# Designing an antibody Fv against a DUF4031 domain protein

The target is a DUF4031 domain-containing protein from Actinomycetes: MTVYVDNARIPARVGRHATTWSHLFADTQDELHAFAARLGLRRSWFQDPVKIGKPFKARPGSRAAENWHYDVTESKRAQAVRLGAVEVSWRDAVAIINARYQAGQGAESEMEKQA

The starting Fv, with its heavy (HC) and light (LC) chains each numbered sequentially: VH: EVQLVESGGGLIQPGGSLRLSCVVSGFTFRLSHMSWIRQAPGKGLEWVSVIRLLGITSYADSVKGRFTISRDSSQNTLYLQMNSLRAEDTAVYYCARGRRSLNAWGQGTLVTVSS VL: DIQMTQSPSPLSASVGDRVTITCQASQDIGHFLNWYQQKPGKAPKLLIHDASRLQAGVPSRFSGSGSGTDFTFTISSLQPEDIATYYCQQHFSSPYTFGGGTKVEIK

In silico complex, binder last:
């Protein structure tokens, strides 16, 4: 399986601690959830754009609906890399998700043949 | 249907360089993860390298810094550039397709590194 | 690196026998394990992916089970054409390591 972690490092606070968010994602949600469990992330921390909107929930089947991920602190990001997550730039992360979305629009069976 | 055809194997002296090619057809090459696997004579299979979407690569430690996986999507060709070859690199080299499994394989090309 | 330990090797059985091959991972790999068949002088062929999912066109006498660290590959009734070496491979994290192989021979 391939799990990716980007380098977004968006400034944030968790409780009273300053930290950064990067995004953990994968080729499929099942792979992401399996890896996230090994990383010690709670399933409830999963960011599903169809279920969690800001300001609106993504429409199922839209490009925005493909932005599902876990948020990871710098500490969890480093742990993810040690567990085998592939580091990518945030630009590469967008491009990977775009390619997955485009395959789903007309070449879904092609991706499944390659699984 | 799906075809993968390796070429470029041969006899080379230690310290030499060789470039393997794998020409593919019958699937969407640019959307595929592609791997090189090798098998020393009479031995088991060894994973060597993968190229993912956007040219994101990974390597076995035994070949890091010496081997480079790349592809030319316009030519439907996967490459393995092998530099600083050693006797222990002697193997049949296979190209294979897949993200979570290697679901299509070429016939292999033999590389012999010997004085 | 994740070590994959395969047993038995070699294995000798008669036509019609139930054949069982085991694969053990050095750490939890979930269900991300594949089984390959390699006949003499040929490239490997994927038989089973994700521990238990049979690849299209593969005969139903082949099966796989397990998760975590312990995996089993079974041929329910060995046929003469099943003479091959069988490999497990974890596909959880790179390097995507293979087991040492199990050569299956007919008595």
């Amino acid at each position: 399986m391939t799990v990716y972690v980007d380098n977004a490092r968006i400034p944030a606070r968790v409780g009273r601690h300053a930290t950064t968010w990067s995004h953990l994602f994968a080729d499929t949600q099942d792979e992401l959830h399996a890896f996230a469990a090994r990383l010690g992330l709670r399933r409830s921390w999963f960011q599903d754009p169809v279920k969690i909107g800001k300001p609106f929930k993504a429409r199922p089947g839209s490009r925005a609906a493909e932005n599902w991920h876990y948020d990871v602190t710098e500490s969890k990001r480093a742990q993810a890399v040690r567990l085998g997550a592939v580091e990518v730039s945030w630009r590469d992360a967008v491009a990977i998700i775009n390619a997955r979305y485009q395959a789903g629009q007309g070449a879904e069976s092609e991706m499944e043949k390659q699984a | 249907e799906v075809q993968l055809v390796e070429s470029g194997g041969g006899l080379i002296q230690p310290g030499g360089s060789l470039r393997l090619s794998c020409v593919v057809s019958g699937f969407t090459f640019r959307l595929s993860h592609m791997s090189w696997i090798r098998q020393a004579p009479g031995k088991g299979l060894e994973w060597v390298s993968v190229i993912r979407l956007l040219g994101i690569t990974s390597y076995a430690d035994s070949v890091k810094g010496r081997f480079t996986i790349s592809r030319d999507s316009s030519q439907n060709t996967l490459y393995l550039q092998m530099n600083s070859l050693r006797a222990e690199d002697t193997a049949v080299y296979y190209c294979a397709r897949g993200r979570r499994s290697l679901n299509a394989w070429g016939q292999g090309t033999l590389v012999t590194v010997s004085s | 690196d994740i070590q994959m330990t395969q047993s038995p090797s070699p294995l000798s059985a008669s036509v019609g026998d139930r054949v069982t091959i085991t694969c053990q991972a050095s750490q939890d790999i979930g269900h991300f394990l594949n089984w390959y068949q390699q006949k003499p002088g040929k490239a490997p062929k994927l038989l089973i992916h994700d521990a238990s999912r049979l690849q299209a066109g593969v005969p139903s006498r082949f099966s796989g089970s397990g998760s975590g660290t312990d995996f089993t590959f079974t041929i329910s009734s060995l046929q003469p054409e099943d003479i091959a070496t069988y490999y497990c491979q974890q596909h959880f994290s790179s390097p995507y390591t293979f087991g040492g192989g199990t050569k299956v021979e007919i008595k």

All structures and effects on binding here are computed from a model of the complex, and none is measured.

## The HC loops and the target's C-terminal region

The first design combines HC L31Y and HC S32N, both in CDR-H1, and predicted binding is essentially unchanged. HC Leu31 only grazes the target's Ala103 and Gln114, and the tyrosine makes equally slight contact with Ala99, Gln102 and Glu108. HC Ser32 has a hydrogen bond to the target's Gln114 that the asparagine does not reproduce, and HC Arg99 comes off Met111. Losing these at no net cost suggests that they contribute little. The starting Fv remains the current lead.

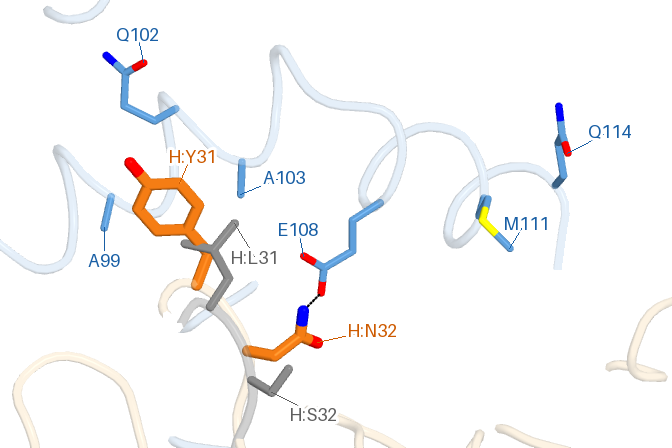
HC L31Y and HC S32N near the target's Ala103, Glu108 and Gln114, with old side chains in gray, new ones in orange and target residues in blue. Dashes in these pictures mark polar contacts in a single prediction; some don't hold up in repeat predictions, and the text doesn't count them.

With HC L54V, in CDR-H2, the modelled interface improves greatly. The leucine lies against Asp92, Ala95 and Ile96 on a target helix. Valine, shorter and branched at the beta carbon, keeps the nonpolar contacts with Ala95 and Ile96 but gives up Asp92. Nearby, HC Ile56 now packs against the target's Asp92 and Val88, while HC Arg99 trades packing on Met111 for packing on Asp27. A plausible reading is that the smaller side chain lets the loop settle and brings HC Ile56 onto the surface. This design becomes the current lead.

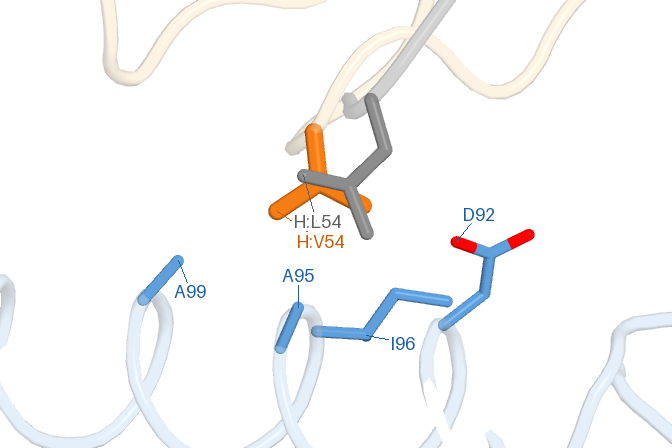
HC L54V beside the target's Asp92, Ala95, Ile96 and Ala99.

## The LC loops at the target's N-terminus and Arg38

LC Y96A, in CDR-L3, reduces predicted binding. In the current lead, the tyrosine hydrogen-bonds to the backbone of the target's Met1 and to Thr2. Alanine has neither the reach nor a polar group, and it makes no stable contact. HC Arg99 also loses its packing against the target's Asp27 and a salt bridge to Glu31, so the effect may spread beyond the mutated site. The tyrosine stays.

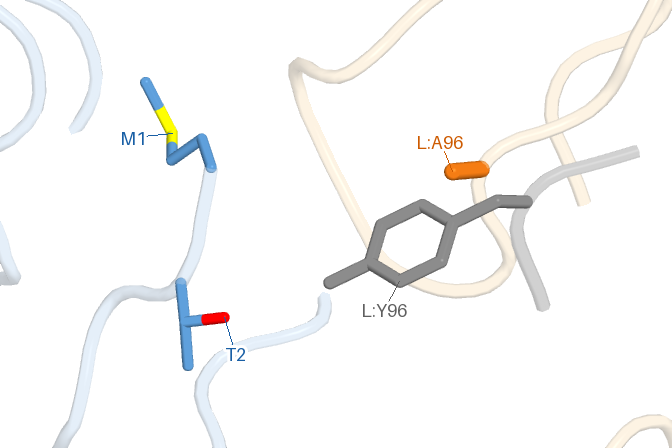
LC Y96A with the target's Met1 and Thr2.

The CDR-L1 mutation LC G30S makes no real difference to predicted binding. Glycine and serine both just brush the target's Arg38, and the added hydroxyl finds no steady partner. There appears to be room for a small side chain but little to gain from it, and the mutation is not kept.

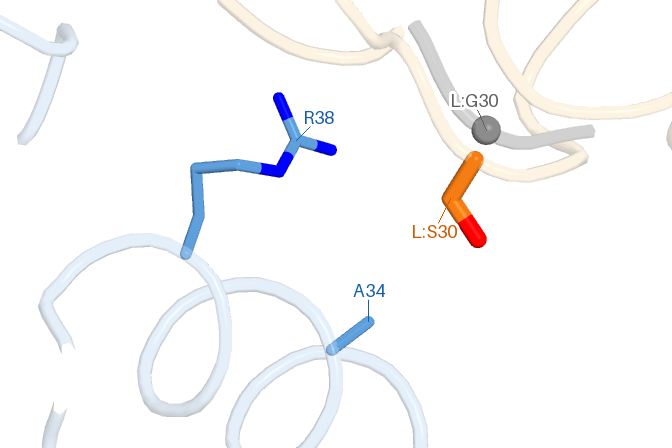
LC G30S near the target's Ala34 and Arg38.

When the mutation is LC Y96L, the modelled interface deteriorates sharply. Leucine offers more bulk than alanine, but it cannot replace the tyrosine's hydrogen bonds to the target's Met1 and Thr2. The complex no longer has a reliably predicted arrangement, so there are no new contacts to interpret. The current lead stands.

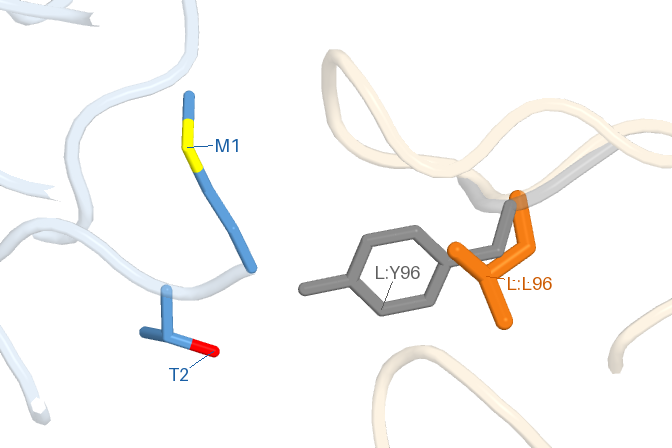
LC Y96L laid onto the earlier design's pose, with the target's Met1 and Thr2.

LC I29A leaves predicted binding about where it was. This CDR-L1 isoleucine has only a glancing contact with the target's Arg38, and so does the alanine. The interface seems to make little use of the side chain, although that says nothing about its role in supporting the loop's fold. The isoleucine is retained.

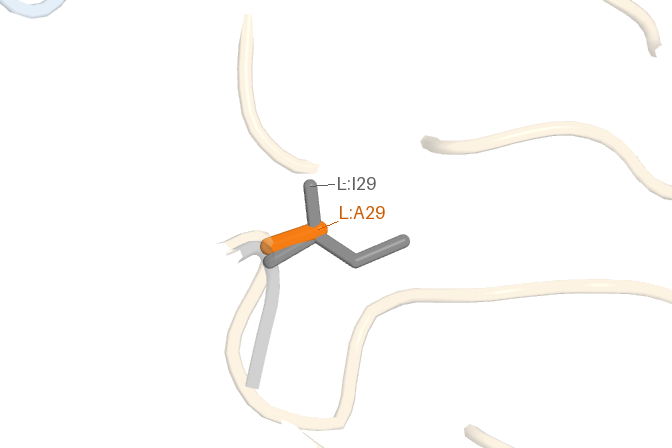
LC I29A, with no target residue close enough to be drawn.

## Across the HC and LC contact surfaces

The next design pairs the reversion HC V54L with LC G30S, and predicted binding is reduced. The leucine again touches the target's Asp92 as well as Ala95 and Ile96, while HC Ile56 loses Val88 and Asp92. LC Tyr96 also loses its hydrogen bond to Thr2. LC Ser30 skims the target's Ala34 along with Arg38.

Because LC G30S alone was neutral on this same lead, the leucine is the likely cause. It touches more of the helix than valine does, but apparently at the expense of HC Ile56. Neither mutation is carried forward.

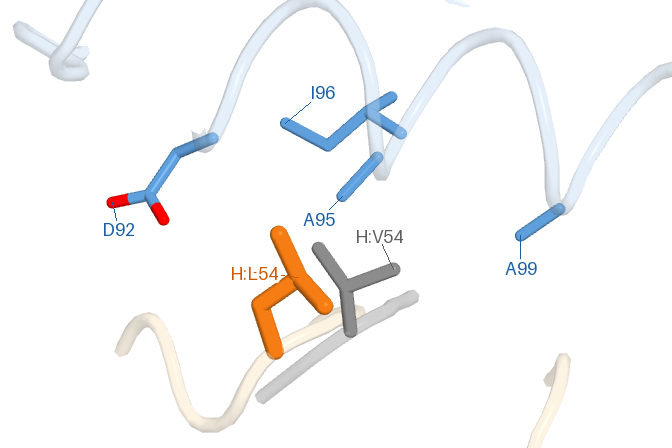
HC V54L against the target's Asp92, Ala95, Ile96 and Ala99.

Together, HC L31N and LC H91S improve predicted binding. In the current lead, HC Leu31 rests against the target's helical Ala103. The asparagine packs instead against Glu108 in a nearby loop, a reasonable neighbour for a polar amide. In CDR-L3, serine keeps the histidine's hydrogen bond to the target's Met1, which runs from backbone to backbone and so needs no imidazole ring.

Elsewhere, HC Arg99 loses its packing on Asp27 and its salt bridge to Glu31, and LC Tyr96 loses its bond to Thr2. The contacts therefore do not readily explain the gain, and neither mutation is tested alone. Both pass into the current lead.

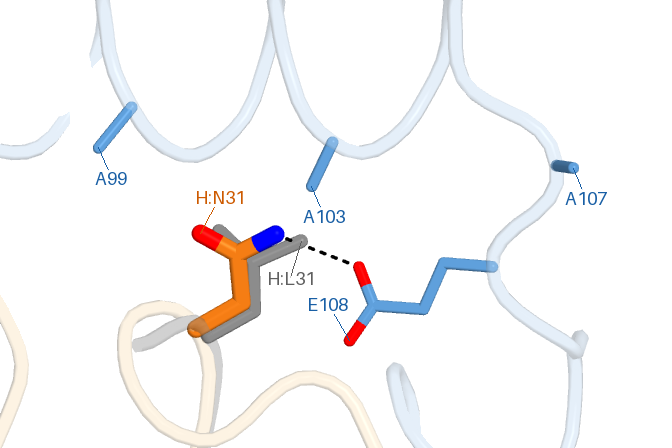
HC L31N with the target's Ala99, Ala103, Ala107 and Glu108.

Predicted binding holds steady with HC H33Q. The CDR-H1 histidine sits loosely near the target's Thr2, Tyr4 and Asp27, and glutamine, also polar and of similar reach, stays just in touch with Thr2 and Asp27. HC Arg99 regains its packing on Asp27 and LC Tyr96 its bond to Thr2, while LC Phe92 slips off the target's Leu83. These shifts bring no net benefit, so the histidine stays.

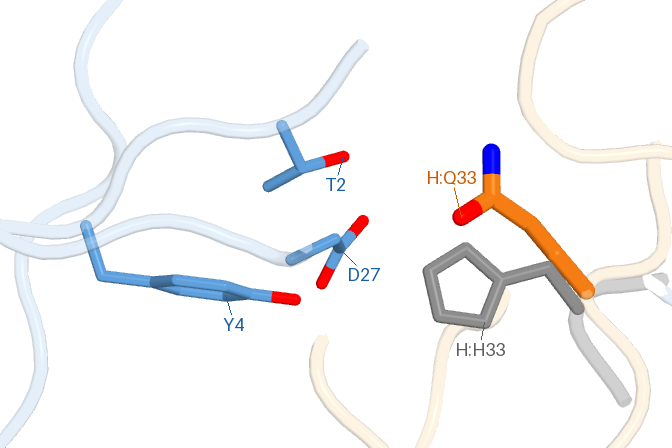
HC H33Q near the target's Thr2, Tyr4 and Asp27.

For LC Q55R, in CDR-L2, the modelled interface is neither better nor worse. Glutamine and arginine alike have no lasting contact with the target, so the added charge has no direct partner. LC Asp28 gains a salt bridge to the target's Arg38 and LC Ser93 packs against Gly84, but these changes lie in other loops and do not alter the outcome. The mutation is left out.

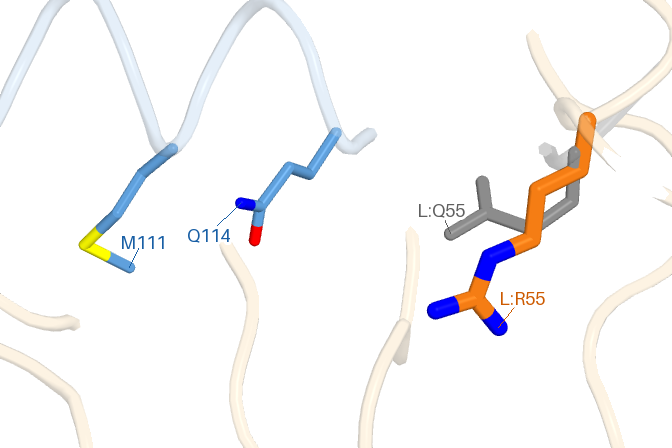
LC Q55R with the target's Met111 and Gln114.

## CDR-H3, CDR-L3 and their neighbours

Introducing HC G98V and HC N103D into CDR-H3 reduces predicted binding. HC position 98 makes no steady contact as either glycine or valine. HC Asn103 packs against the target's last residue, Ala115, and the aspartate loses that contact. HC Ile56 also comes away from Asp92, and new contacts from HC Asn31 to Ala103 and from HC Arg100 to Thr28 do not compensate.

A negative charge may be unwelcome near the target's acidic C-terminal stretch, or valine may restrict a loop conformation that glycine permits. This design cannot separate the two, and both mutations are dropped.

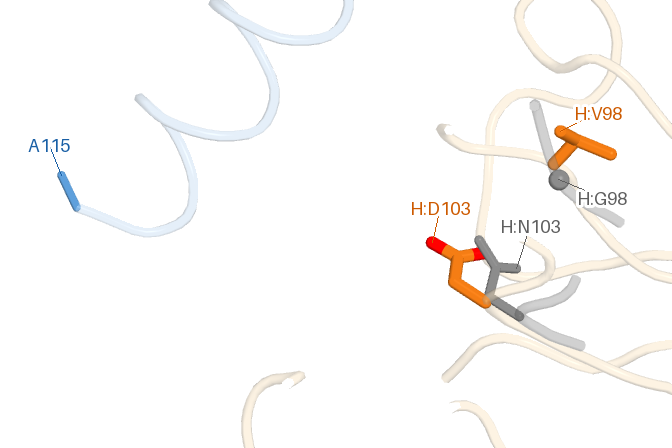
HC G98V and HC N103D near the target's Ala115.

LC Y96L, now in the lead carrying HC Asn31 and LC Ser91, again lowers predicted binding. Here the tyrosine bonds only to the backbone of the target's Met1, and the leucine makes no stable contact. LC Phe92 loses Leu83, while HC Arg100 picks up a hydrogen bond to Thr28. The tyrosine is kept: it seems to matter even without the Thr2 bond, which points to its hold on Met1.

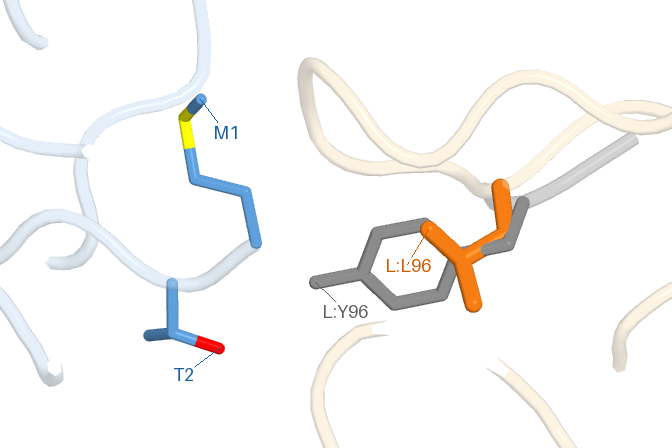
LC Y96L beside the target's Met1 and Thr2.

A design with HC N31H and HC S101P shows no appreciable change in predicted binding. The histidine packs against the target's Ala103, whereas the asparagine lay against Glu108. In CDR-H3, the serine's faint contact with Ala115 gives way to proline packing on Gln114, and LC Tyr96 recovers its bond to Thr2. This edge of the interface appears to accept alternative contacts, though opposing effects could be cancelling. The current lead is unchanged.

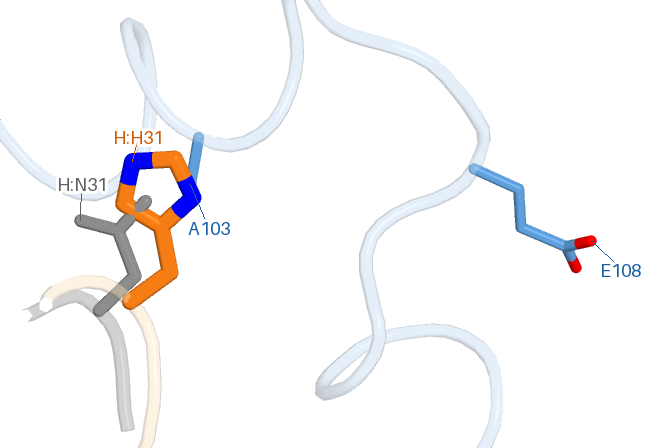
HC N31H with the target's Ala103 and Glu108.

On this lead too, LC G30S is neutral for predicted binding. The glycine has no steady contact here, and serine only just reaches the target's Ala34. Such a slight touch is presumably too little to matter, and the glycine remains.

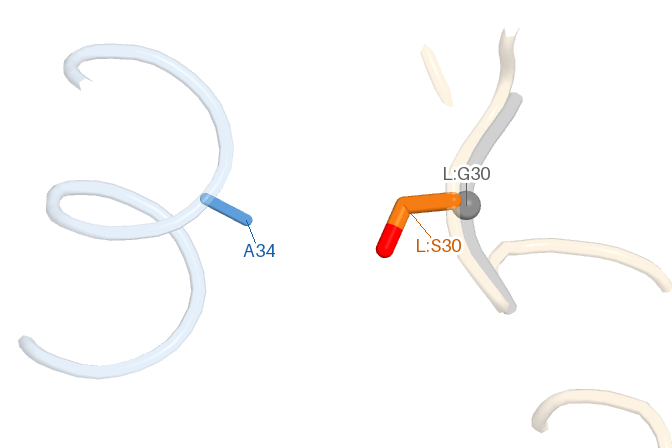
LC G30S near the target's Ala34.

With LC Q55R and LC Y96L combined, the modelled interface deteriorates. LC position 55 again stays clear of the target, and the leucine forfeits the tyrosine's hydrogen bond to the Met1 backbone. As with LC Y96L alone, LC Phe92 loses Leu83 and HC Arg100 gains a bond to Thr28. Since LC Q55R was neutral by itself, the loss most likely comes from replacing the tyrosine. Neither mutation is kept.

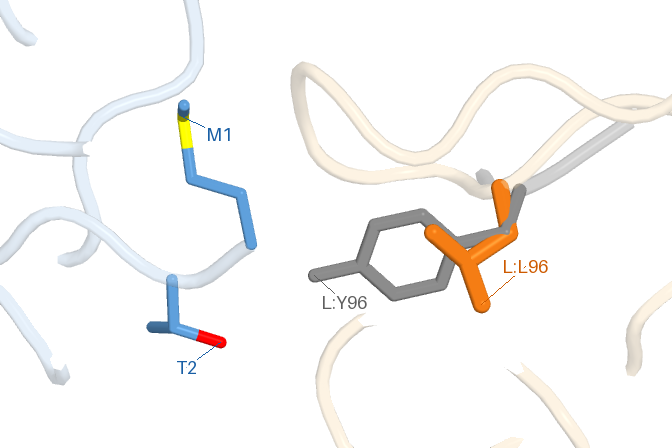
LC Y96L with the target's Met1 and Thr2.

## What the target wants from a binder

The best design carries HC L31N, HC L54V and LC H91S. Its predicted binding is greatly improved over the start, and the modelled interface is moderately confident.

Its sequence is: VH: EVQLVESGGGLIQPGGSLRLSCVVSGFTFRNSHMSWIRQAPGKGLEWVSVIRLVGITSYADSVKGRFTISRDSSQNTLYLQMNSLRAEDTAVYYCARGRRSLNAWGQGTLVTVSS VL: DIQMTQSPSPLSASVGDRVTITCQASQDIGHFLNWYQQKPGKAPKLLIHDASRLQAGVPSRFSGSGSGTDFTFTISSLQPEDIATYYCQQSFSSPYTFGGGTKVEIK

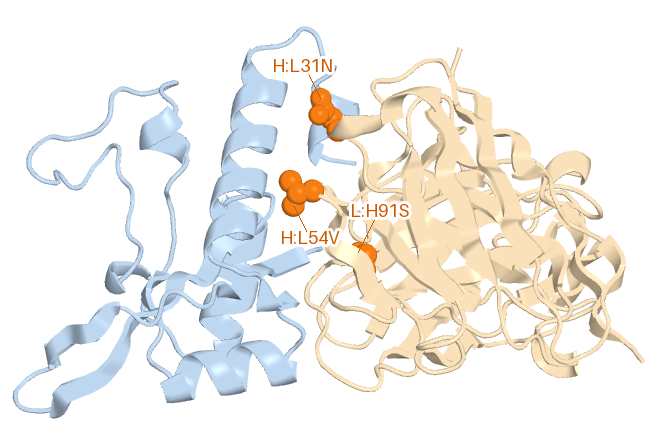
The whole final complex, with the target in pale blue, the binder in pale orange and side chains that differ from the start as orange spheres.

The predictions favor a binder that holds the target's N-terminus with hydrogen bonds and surrounds it with aromatic side chains. LC Tyr96 and the backbone of LC Ser91 bond to the Met1 backbone, while LC Phe32 and LC Phe92 pack around Met1 and against the helix running from Glu31 to Arg38. HC Arg52 engages the target's Thr2 and Tyr4, HC Arg100 forms a salt bridge with Glu31, and LC Asp28 meets Arg38. These phenylalanines, arginines and the aspartate are never mutated, so their importance rests on modelled contacts alone.

Against the target's Ala95 and Ile96, the predictions favor a compact nonpolar residue, valine at HC position 54, with HC Ile56 covering Val88 and Asp92. HC Asn31 and LC Ser91 are supported only as a pair. The substitutions tried at HC position 33 and LC positions 29, 30 and 55 make little difference.

The changes to avoid, on these predictions, are alanine or leucine in place of LC Tyr96, the longer leucine at HC position 54, and the combination of HC G98V with HC N103D.